# Interface mutations in a nanobody designed against an S4 domain protein

The target was an RNA-binding S4 domain-containing protein from Acetobacteraceae.

Target sequence: MDAQRLDLWFFYARLAKSRNLCSNFIEKGTVRLNGQRILKAHSKVRVGDILTFPLPSAPMTIKVWQVLKLGNRRGPAPEAMQLYLDIKE

Starting nanobody, numbered sequentially along the chain: EVQLLESGGGEVQPGGSLRLSCAASGFTISKYVMSWYRQAPGKQREWVSTILEDGRTRYAESVKGRFTISRDNAKNTLYLQMSSLRAEDTAVYYCATLDLSGVSAHSGDFEFYWGQGTLVTVKP

A model of the two together, with the target as the first chain:
Amino acid sequence: MDAQRLDLWFFYARLAKSRNLCSNFIEKGTVRLNGQRILKAHSKVRVGDILTFPLPSAPMTIKVWQVLKLGNRRGPAPEAMQLYLDIKE
Amino acid sequence: EVQLLESGGGEVQPGGSLRLSCAASGFTISKYVMSWYRQAPGKQREWVSTILEDGRTRYAESVKGRFTISRDNAKNTLYLQMSSLRAEDTAVYYCATLDLSGVSAHSGDFEFYWGQGTLVTVKP
């Protein structure tokens, strides 16, 4: 699989508790994919892509994640953490 | 001004090795996230490897165990040691830096700076 919908990838990465919450978050327009602002929850991500976004639970914290893997299910937190590299601390 | 100059590309037999270099000027490479990307003809540019400011490294699955990213901070130079090369490794290889200085509580803006690339051809 070469690409995955961002709302689904965020859900597998446990950014939010539901896919709908992940979709709503993306649609707020605060996510950038490889520097480009995106608004569509179905935007595709690929391994190596860079995402920047405010952390939903702490909006003053901006996360920079590199996509390491595409997901295939929403597993426990340790599995979800393997999907990304947290670049900015 | 930021400059990235890749070198070390060339033709190599399958199973061979090459070392790519990326000489950086205008910034200190140890303070930035540095990456290698590659692009084969007719394909999208793909990520190869990343080295963080603190020296942690990550690799694309297709190159893990065969490629090693490193840097020499005294020479301000990024390297990609490639071994066990295969035909599918044929591509133009680009060094890139990710400038996160614009990232803040109010902005997710960042910049990619790219070199001109160096061609690696693995003969069939």
């Amino acid at each position: 699989m070469d690409a995955q919908r961002l709302d689904l990838w965020f859900f597998y990465a446990r950014l939010a508790k539901s896919r709908n919450l992940c979709s709503n978050f993306i649609e707020k327009g605060t996510v950038r994919l490889n520097g480009q602002r995106i608004l569509k929850a179905h935007s595709k991500v690929r391994v190596g892509d860079i995402l920047t976004f405010p952390l939903p639970s702490a909006p003053m914290t901006i996360k920079v994640w590199q996509v390491l893997k595409l997901g295939n299910r929403r597993g426990p937190a340790p599995e979800a953490m393997q999907l990304y590299l947290d670049i900015k601390e | 001004e930021v400059q990235l100059l890749e070198s070390g590309g060339g033709e190599v037999q399958p199973g061979g090795s090459l070392r790519l270099s990326c000489a950086a000027s205008g910034f200190t490479i140890s303070k930035y996230v540095m990456s290698w990307y590659r692009q084969a003809p007719g394909k999208q540019r793909e990520w190869v490897s990343t080295i963080l400011e603190d020296g942690r490294t990550r690799y694309a699955e297709s190159v893990k165990g065969r490629f090693t990213i490193s840097r020499d901070n005294a020479k301000n130079t990024l390297y990609l040691q490639m071994s066990s090369l295969r035909a599918e490794d044929t591509a133009v290889y680009y060094c890139a830096t990710l400038d996160l200085s614009g990232v803040s509580a109010h902005s997710g803006d960042f910049e990619f700076y790219w070199g001109q690339g160096t061609l690696v051809t693995v003969k069939p």

All structures and binding outcomes described here were predicted computationally, and none was measured.

## 1. p.Asp54Ser and p.Asp109Glu

The first candidate, combining p.Asp54Ser in CDR2 with p.Asp109Glu in CDR3, was predicted to improve binding over the starting nanobody. Binder position 54 made no stable target contact before or after, and Glu109 only grazed target Arg32, with which Asp109 had formed a salt bridge. These contacts did not explain the gain. Both mutations were carried forward.

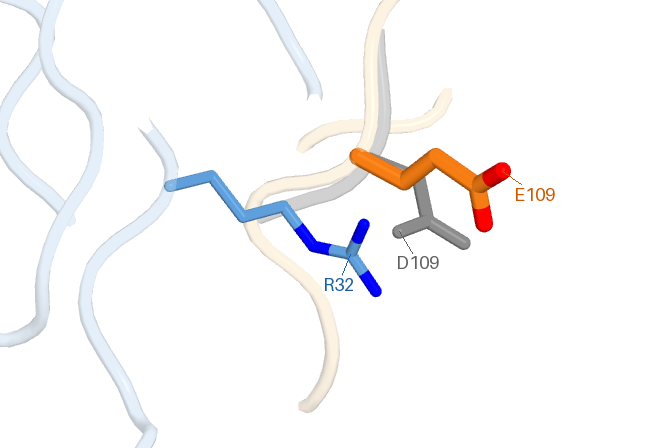
The p.Asp109Glu mutation beside target Arg32, with the old side chain in gray, the new one in orange and the target in blue. Here and below, any dashes link polar atoms that lie close in one sampled model; only those that persist from model to model count as bonds in the text.

## 2. p.Leu52Ile, p.Glu53Lys and p.Gly108Leu

Together, p.Leu52Ile and p.Glu53Lys in CDR2 and p.Gly108Leu in CDR3 were predicted to be beneficial. Ile52 preserved packing against target Leu85 and Ile87 and also reached Glu89, which binder Lys53 brushed. Leu108 exchanged glycine's backbone hydrogen bond to target Thr52 for packing across Arg32, Thr52 and Ile62, and binder Glu109 formed a salt bridge with that arginine. Greater burial and better charge matching may both have helped. All three mutations were retained.

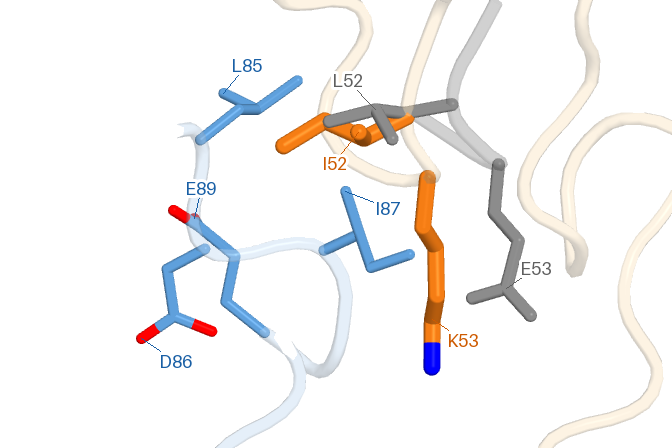
The p.Leu52Ile and p.Glu53Lys mutations near target Leu85, Ile87 and Glu89.

## 3. p.Ala105Met and p.Leu108Glu

The CDR3 pair p.Ala105Met and p.Leu108Glu was predicted to impair binding relative to the best design so far, and was discarded. Met105 lay against target Met60, as alanine had. Glu108 kept leucine's partners, adding target Pro54 and a backbone hydrogen bond to Thr52, while binder Leu100 lost contact with target Ile87. The cost of partly burying a carboxylate may have outweighed the added contacts.

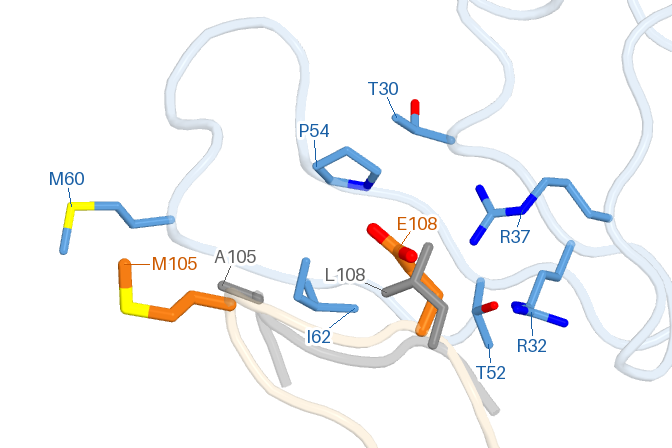
The p.Leu108Glu and p.Ala105Met mutations with target Arg32, Thr52, Pro54, Met60 and Ile62.

## 4. p.Ile52Lys and p.Arg58Tyr

In CDR2, p.Ile52Lys with p.Arg58Tyr was predicted to be deleterious. Lys52 gained a salt bridge to target Glu89 and a hydrogen bond to the Asp86 backbone, but stopped packing against Ile87. Tyr58 retained target Leu85 and lost Leu68. New polar bonds, including several from the binder framework, apparently failed to compensate for the lost hydrophobic packing. Neither mutation was kept.

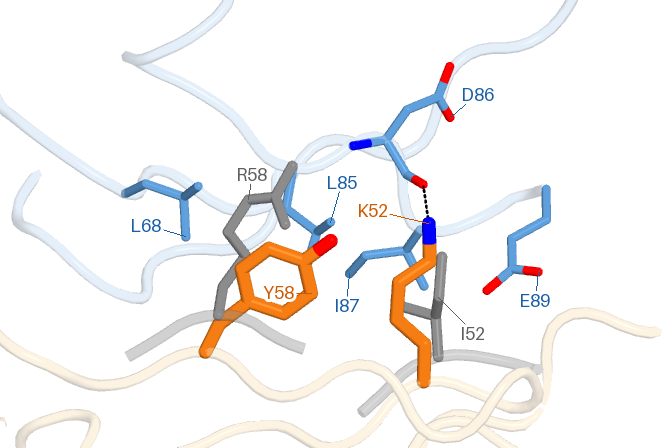
The p.Ile52Lys and p.Arg58Tyr mutations with target Leu68, Leu85, Asp86, Ile87 and Glu89.

## 5. p.Glu109Asp

The reversion p.Glu109Asp was predicted to improve binding, giving a new best design so far. Both acids formed a salt bridge from CDR3 to target Arg32 in this background. Aspartate, shorter by one methylene group, may have sacrificed less conformational freedom in doing so.

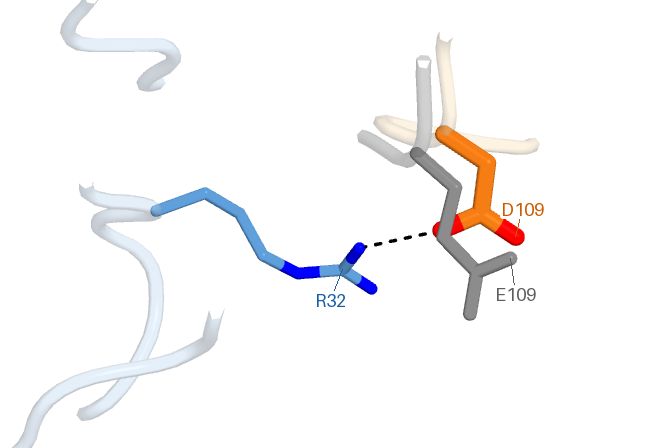
The p.Glu109Asp mutation beside target Arg32.

## 6. p.Lys53Glu, p.Leu100Val and p.Ser104Thr

A candidate carrying p.Lys53Glu, p.Leu100Val and p.Ser104Thr was predicted to be strongly deleterious and was dropped. Glu53 lost the light contact with target Glu89, possibly through charge repulsion. In CDR3, the shorter Val100 reached target Val64 but no longer Ile87, which also lost its contact with binder Ile52. Thr104, like serine, only skimmed target Ile62. Uncovering target Ile87 plausibly contributed, although no mutation was isolated.

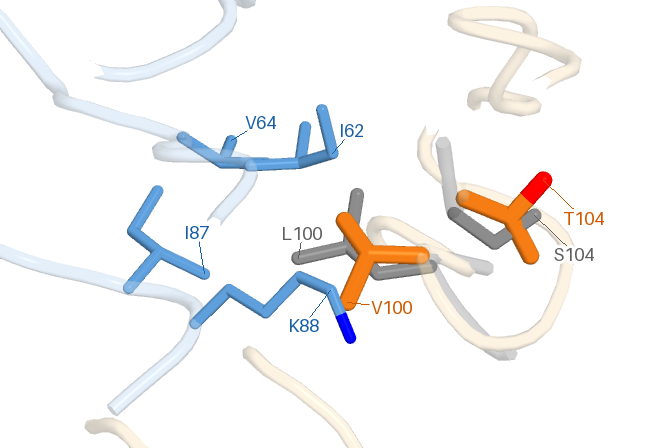
The p.Leu100Val and p.Ser104Thr mutations near target Ile62, Val64, Ile87 and Lys88.

## 7. p.Arg58Lys, p.Leu100Val and p.Leu108Ile

The conservative mutations p.Arg58Lys, p.Leu100Val and p.Leu108Ile were jointly predicted to impair binding and were not retained. Each residue kept its target partners, with Val100 this time reaching both Val64 and Ile87, so the contacts offered no clear explanation. The β-branched side chains may have fitted the CDR3 loop less comfortably than leucine.

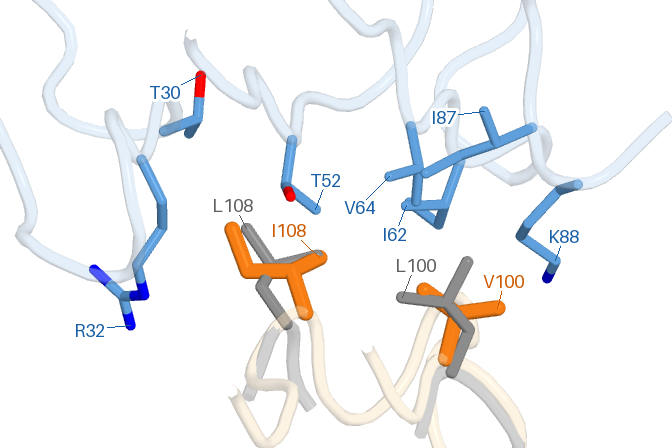
The p.Leu108Ile and p.Leu100Val mutations with target Arg32, Thr52, Ile62, Val64 and Ile87.

## 8. p.Thr50Lys and p.Phe110Ser

Combining p.Thr50Lys in CDR2 with p.Phe110Ser in CDR3 was predicted to impair binding severely, and both were rejected. Thr50 had hydrogen-bonded to target Gln66, while Phe110 had covered target Asn34, Gly35 and Ile50. The candidate could not be placed reliably on the target, leaving its contacts unknown. Crowding by lysine, loss of the aromatic ring, or both could have been responsible.

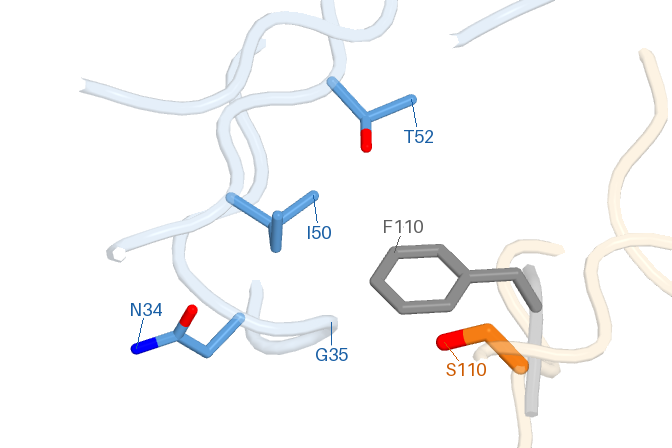
The p.Phe110Ser mutation, superimposed on the earlier design's pose, near target Asn34, Gly35, Ile50 and Thr52.

## 9. p.Leu108Ile and p.Phe110Tyr

The pairing of p.Leu108Ile and p.Phe110Tyr was predicted to be deleterious and was set aside. Ile108 touched the same target residues as leucine. Tyr110 stayed against target Gly35 and Ile50 and hydrogen-bonded to the Gly35 backbone, but lost Asn34. Ile108 had now appeared in two unfavorable candidates, suggesting a poorer fit without establishing it.

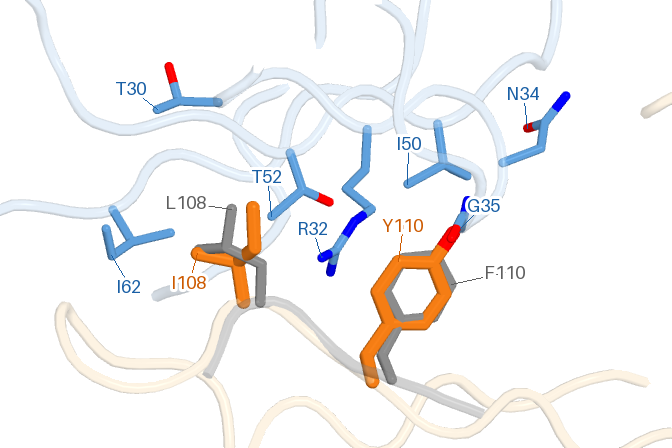
The p.Leu108Ile and p.Phe110Tyr mutations with target Arg32, Asn34, Gly35, Ile50, Thr52 and Ile62.

## 10. p.Ile52Met and p.Lys53Tyr

Binding was predicted to be greatly impaired by p.Ile52Met with p.Lys53Tyr, and neither was carried forward. Met52 still rested on target Leu85 and Ile87, while Tyr53 made only glancing contact with target Ile87 and Glu89. Packing did not account for so large a decline. Methionine's flexibility or the removal of a positive charge near target Glu89 may have mattered.

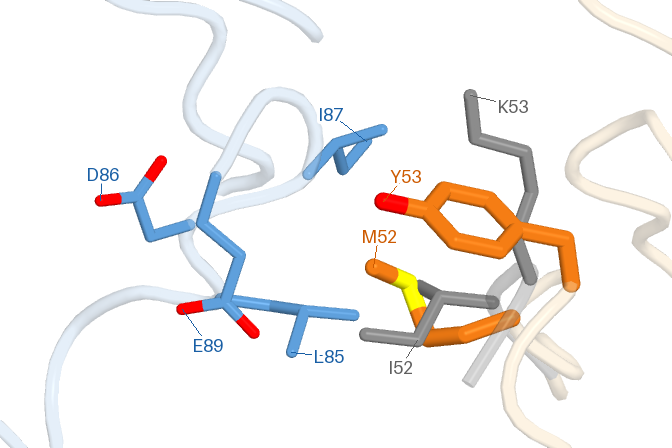
The p.Ile52Met and p.Lys53Tyr mutations near target Leu85, Ile87 and Glu89.

## 11. p.Arg58Gly and p.Phe110Tyr

The pairing of p.Arg58Gly and p.Phe110Tyr was predicted to be beneficial and became the best design so far. Gly58 gave up most of arginine's contact with target Leu68 and Leu85. However, binder Thr50 and Arg56 now packed against target Leu85, and framework Trp47 gained a hydrogen bond to target Gln66. Tyr110 kept only Ile50 among phenylalanine's target partners. Removing the long arginine may have let its neighbors settle closer, although the benefit could not be assigned to either mutation alone.

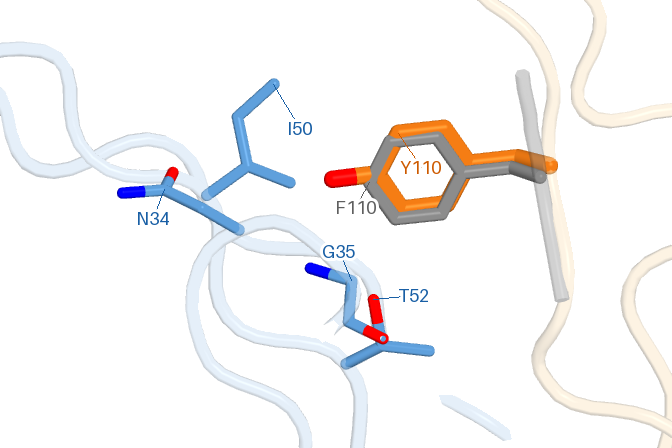
The p.Phe110Tyr mutation near target Asn34, Gly35, Ile50 and Thr52.

## 12. p.Leu100Phe and p.Val103Glu

Within CDR3, p.Leu100Phe and p.Val103Glu together were predicted to be strongly deleterious and were discarded. Phe100 contacted target Val64 and Ile87, whereas leucine had met Ile87 and Lys88. Val103 had packed against target Ile62 and Lys88, but Glu103 found no stable partner, and binder Ala105 lost target Met60. A charge facing hydrophobic surface may have loosened this stretch of the loop.

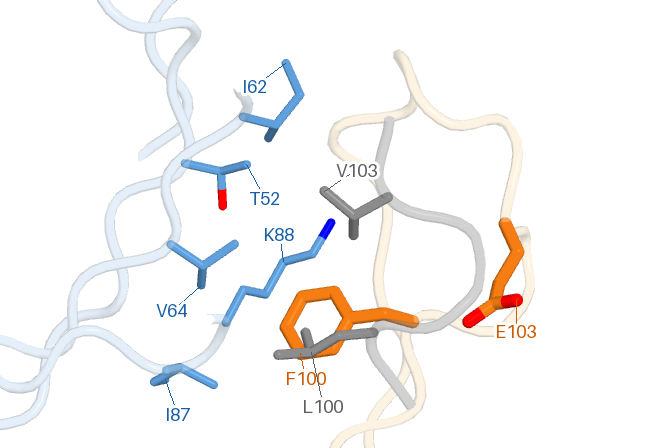
The p.Leu100Phe and p.Val103Glu mutations with target Ile62, Val64, Ile87 and Lys88.

## 13. p.Leu100Arg and p.Val103Asp

The candidate with p.Leu100Arg and p.Val103Asp was predicted to impair binding severely and was rejected. Arg100 exchanged target Ile87 for Val64 and brought its positive charge close to that of target Lys88. Asp103 lost valine's contacts, and binder Ala105 again left target Met60. Repulsion may have compounded the loss of nonpolar packing.

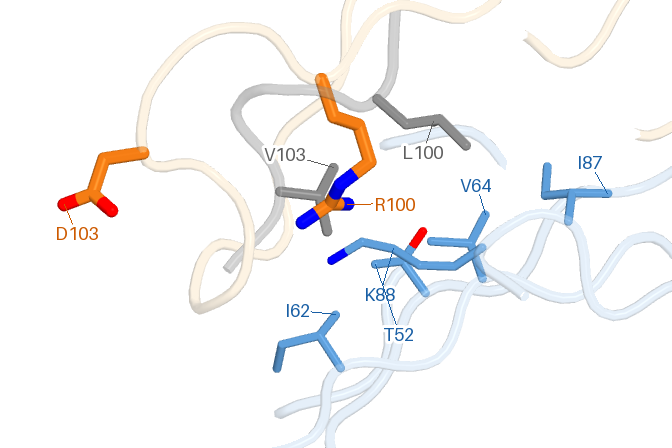
The p.Leu100Arg and p.Val103Asp mutations with target Ile62, Val64, Ile87 and Lys88.

## 14. p.Asp109Glu and p.Tyr110Val

The adjacent mutations p.Asp109Glu and p.Tyr110Val were predicted to be deleterious in combination and were not kept. Glu109 lost the salt bridge to target Arg32, while Val110 left target Ile50 and merely brushed Thr52. Valine was probably too small to replace the aromatic ring, although either loss could have contributed.

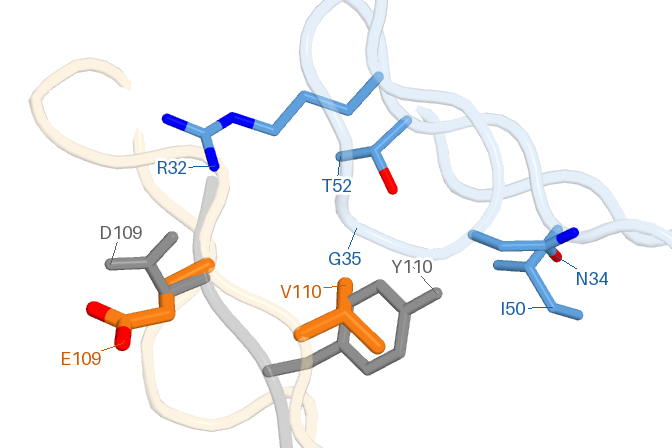
The p.Tyr110Val and p.Asp109Glu mutations near target Arg32, Ile50 and Thr52.

## 15. p.Gly58Val and p.Asp109Thr

Introducing p.Gly58Val with p.Asp109Thr was predicted to impair binding, so both were dropped. Val58 restored packing against target Leu68 and Leu85, but binder Trp47 lost its hydrogen bond to target Gln66, and binder Thr50 lost target Leu85. Uncharged Thr109 could not form the salt bridge to target Arg32. The added packing apparently did not offset these losses.

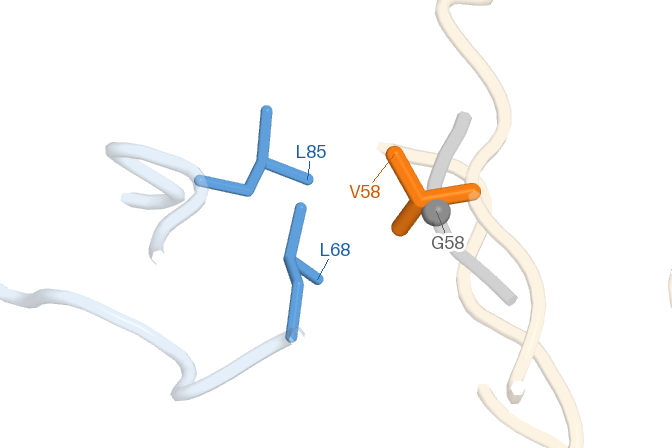
The p.Gly58Val mutation beside target Leu68 and Leu85.

## 16. p.Asp109Glu and p.Glu111Phe

The CDR3 combination of p.Asp109Glu and p.Glu111Phe was predicted to be roughly neutral and was not adopted. The salt bridge from position 109 to target Arg32 dwindled to a marginal contact, while binder position 111 had no stable target partner in either form. The contacts did not explain why losing the bridge carried no evident cost.

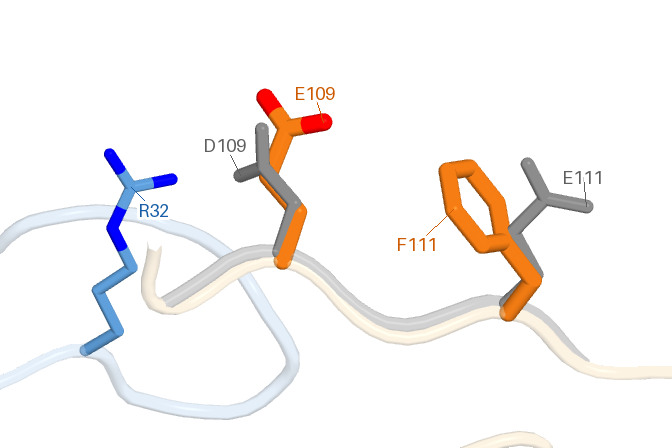
The p.Asp109Glu and p.Glu111Phe mutations with target Arg32.

## 17. p.Leu98Ile, p.Val103Asp and p.Leu108Tyr

Together, p.Leu98Ile, p.Val103Asp and p.Leu108Tyr in CDR3 were predicted to be strongly deleterious, and none was retained. Ile98, like leucine, only grazed target Ile50 and Ile87, while Tyr108 kept target Thr52 and Ile62 but lost Arg32. Asp103 left target Ile62 and scarcely reached Lys88. Binder Ala105 lost target Met60, as in every candidate with an acid at position 103, making that acid a likely contributor.

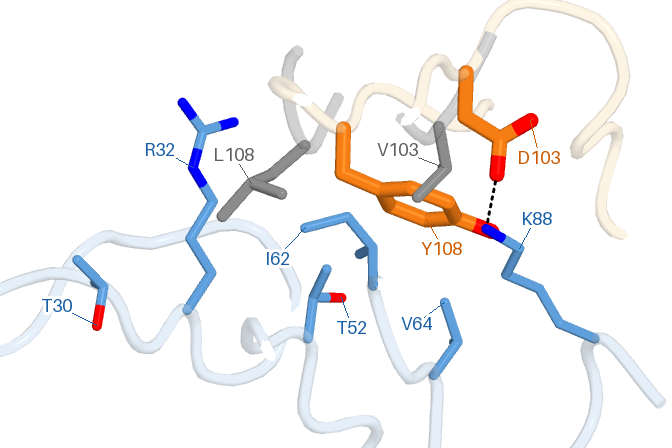
The p.Leu108Tyr and p.Val103Asp mutations with target Arg32, Thr52, Ile62 and Lys88.

## What the predictions favored

Candidate 11 was the best overall, with a confidently modelled interface and far better predicted binding than the starting nanobody. It carried p.Leu52Ile, p.Glu53Lys, p.Asp54Ser, p.Arg58Gly, p.Gly108Leu and p.Phe110Tyr.

Its sequence was: EVQLLESGGGEVQPGGSLRLSCAASGFTISKYVMSWYRQAPGKQREWVSTIIKSGRTGYAESVKGRFTISRDNAKNTLYLQMSSLRAEDTAVYYCATLDLSGVSAHSLDYEFYWGQGTLVTVKP

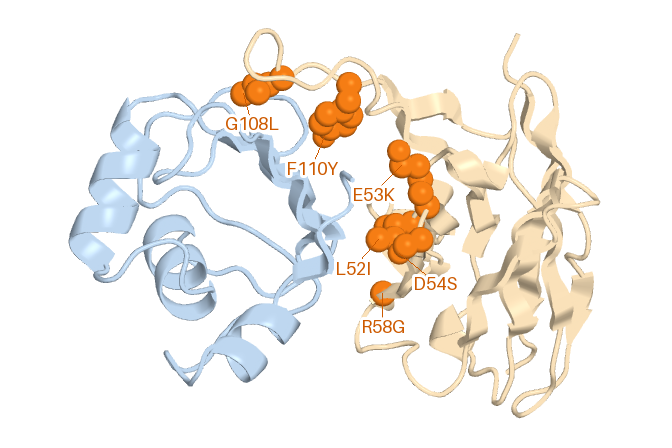
The final complex, with the target in pale blue, the binder in pale orange and side chains that differ from the start as orange spheres.

The predictions favored hydrophobic coverage of the target's strands and adjoining loops. Framework Trp47 lay against target Val47, Gly48 and Leu68, and both it and binder Thr50 hydrogen-bonded to target Gln66. In CDR2, the preferred arrangement placed Ile52 on target Leu85 and Ile87, with lysine at binder position 53 and a space-saving glycine at 58.

In CDR3, the predictions favored aliphatic side chains: Leu100 on target Ile87 and Lys88, Val103 on target Ile62 and Lys88, Ala105 on target Met60, and Leu108 across target Arg32, Thr52 and Ile62. Aromatic residues at binder positions 110 and 112 covered target Ile50. Asp109 supplied the salt bridge to target Arg32, and its advantage over glutamate was the only preference tested in isolation.

The predictions disfavored candidates with charges at binder positions 50, 52, 100, 103 or 108, a small residue at 110, or even valine at 100 or isoleucine at 108. Because these mutations came in combinations, their individual costs remained inferences. Overall, well-fitted nonpolar packing appeared more valuable than additional polar contacts gained at its expense.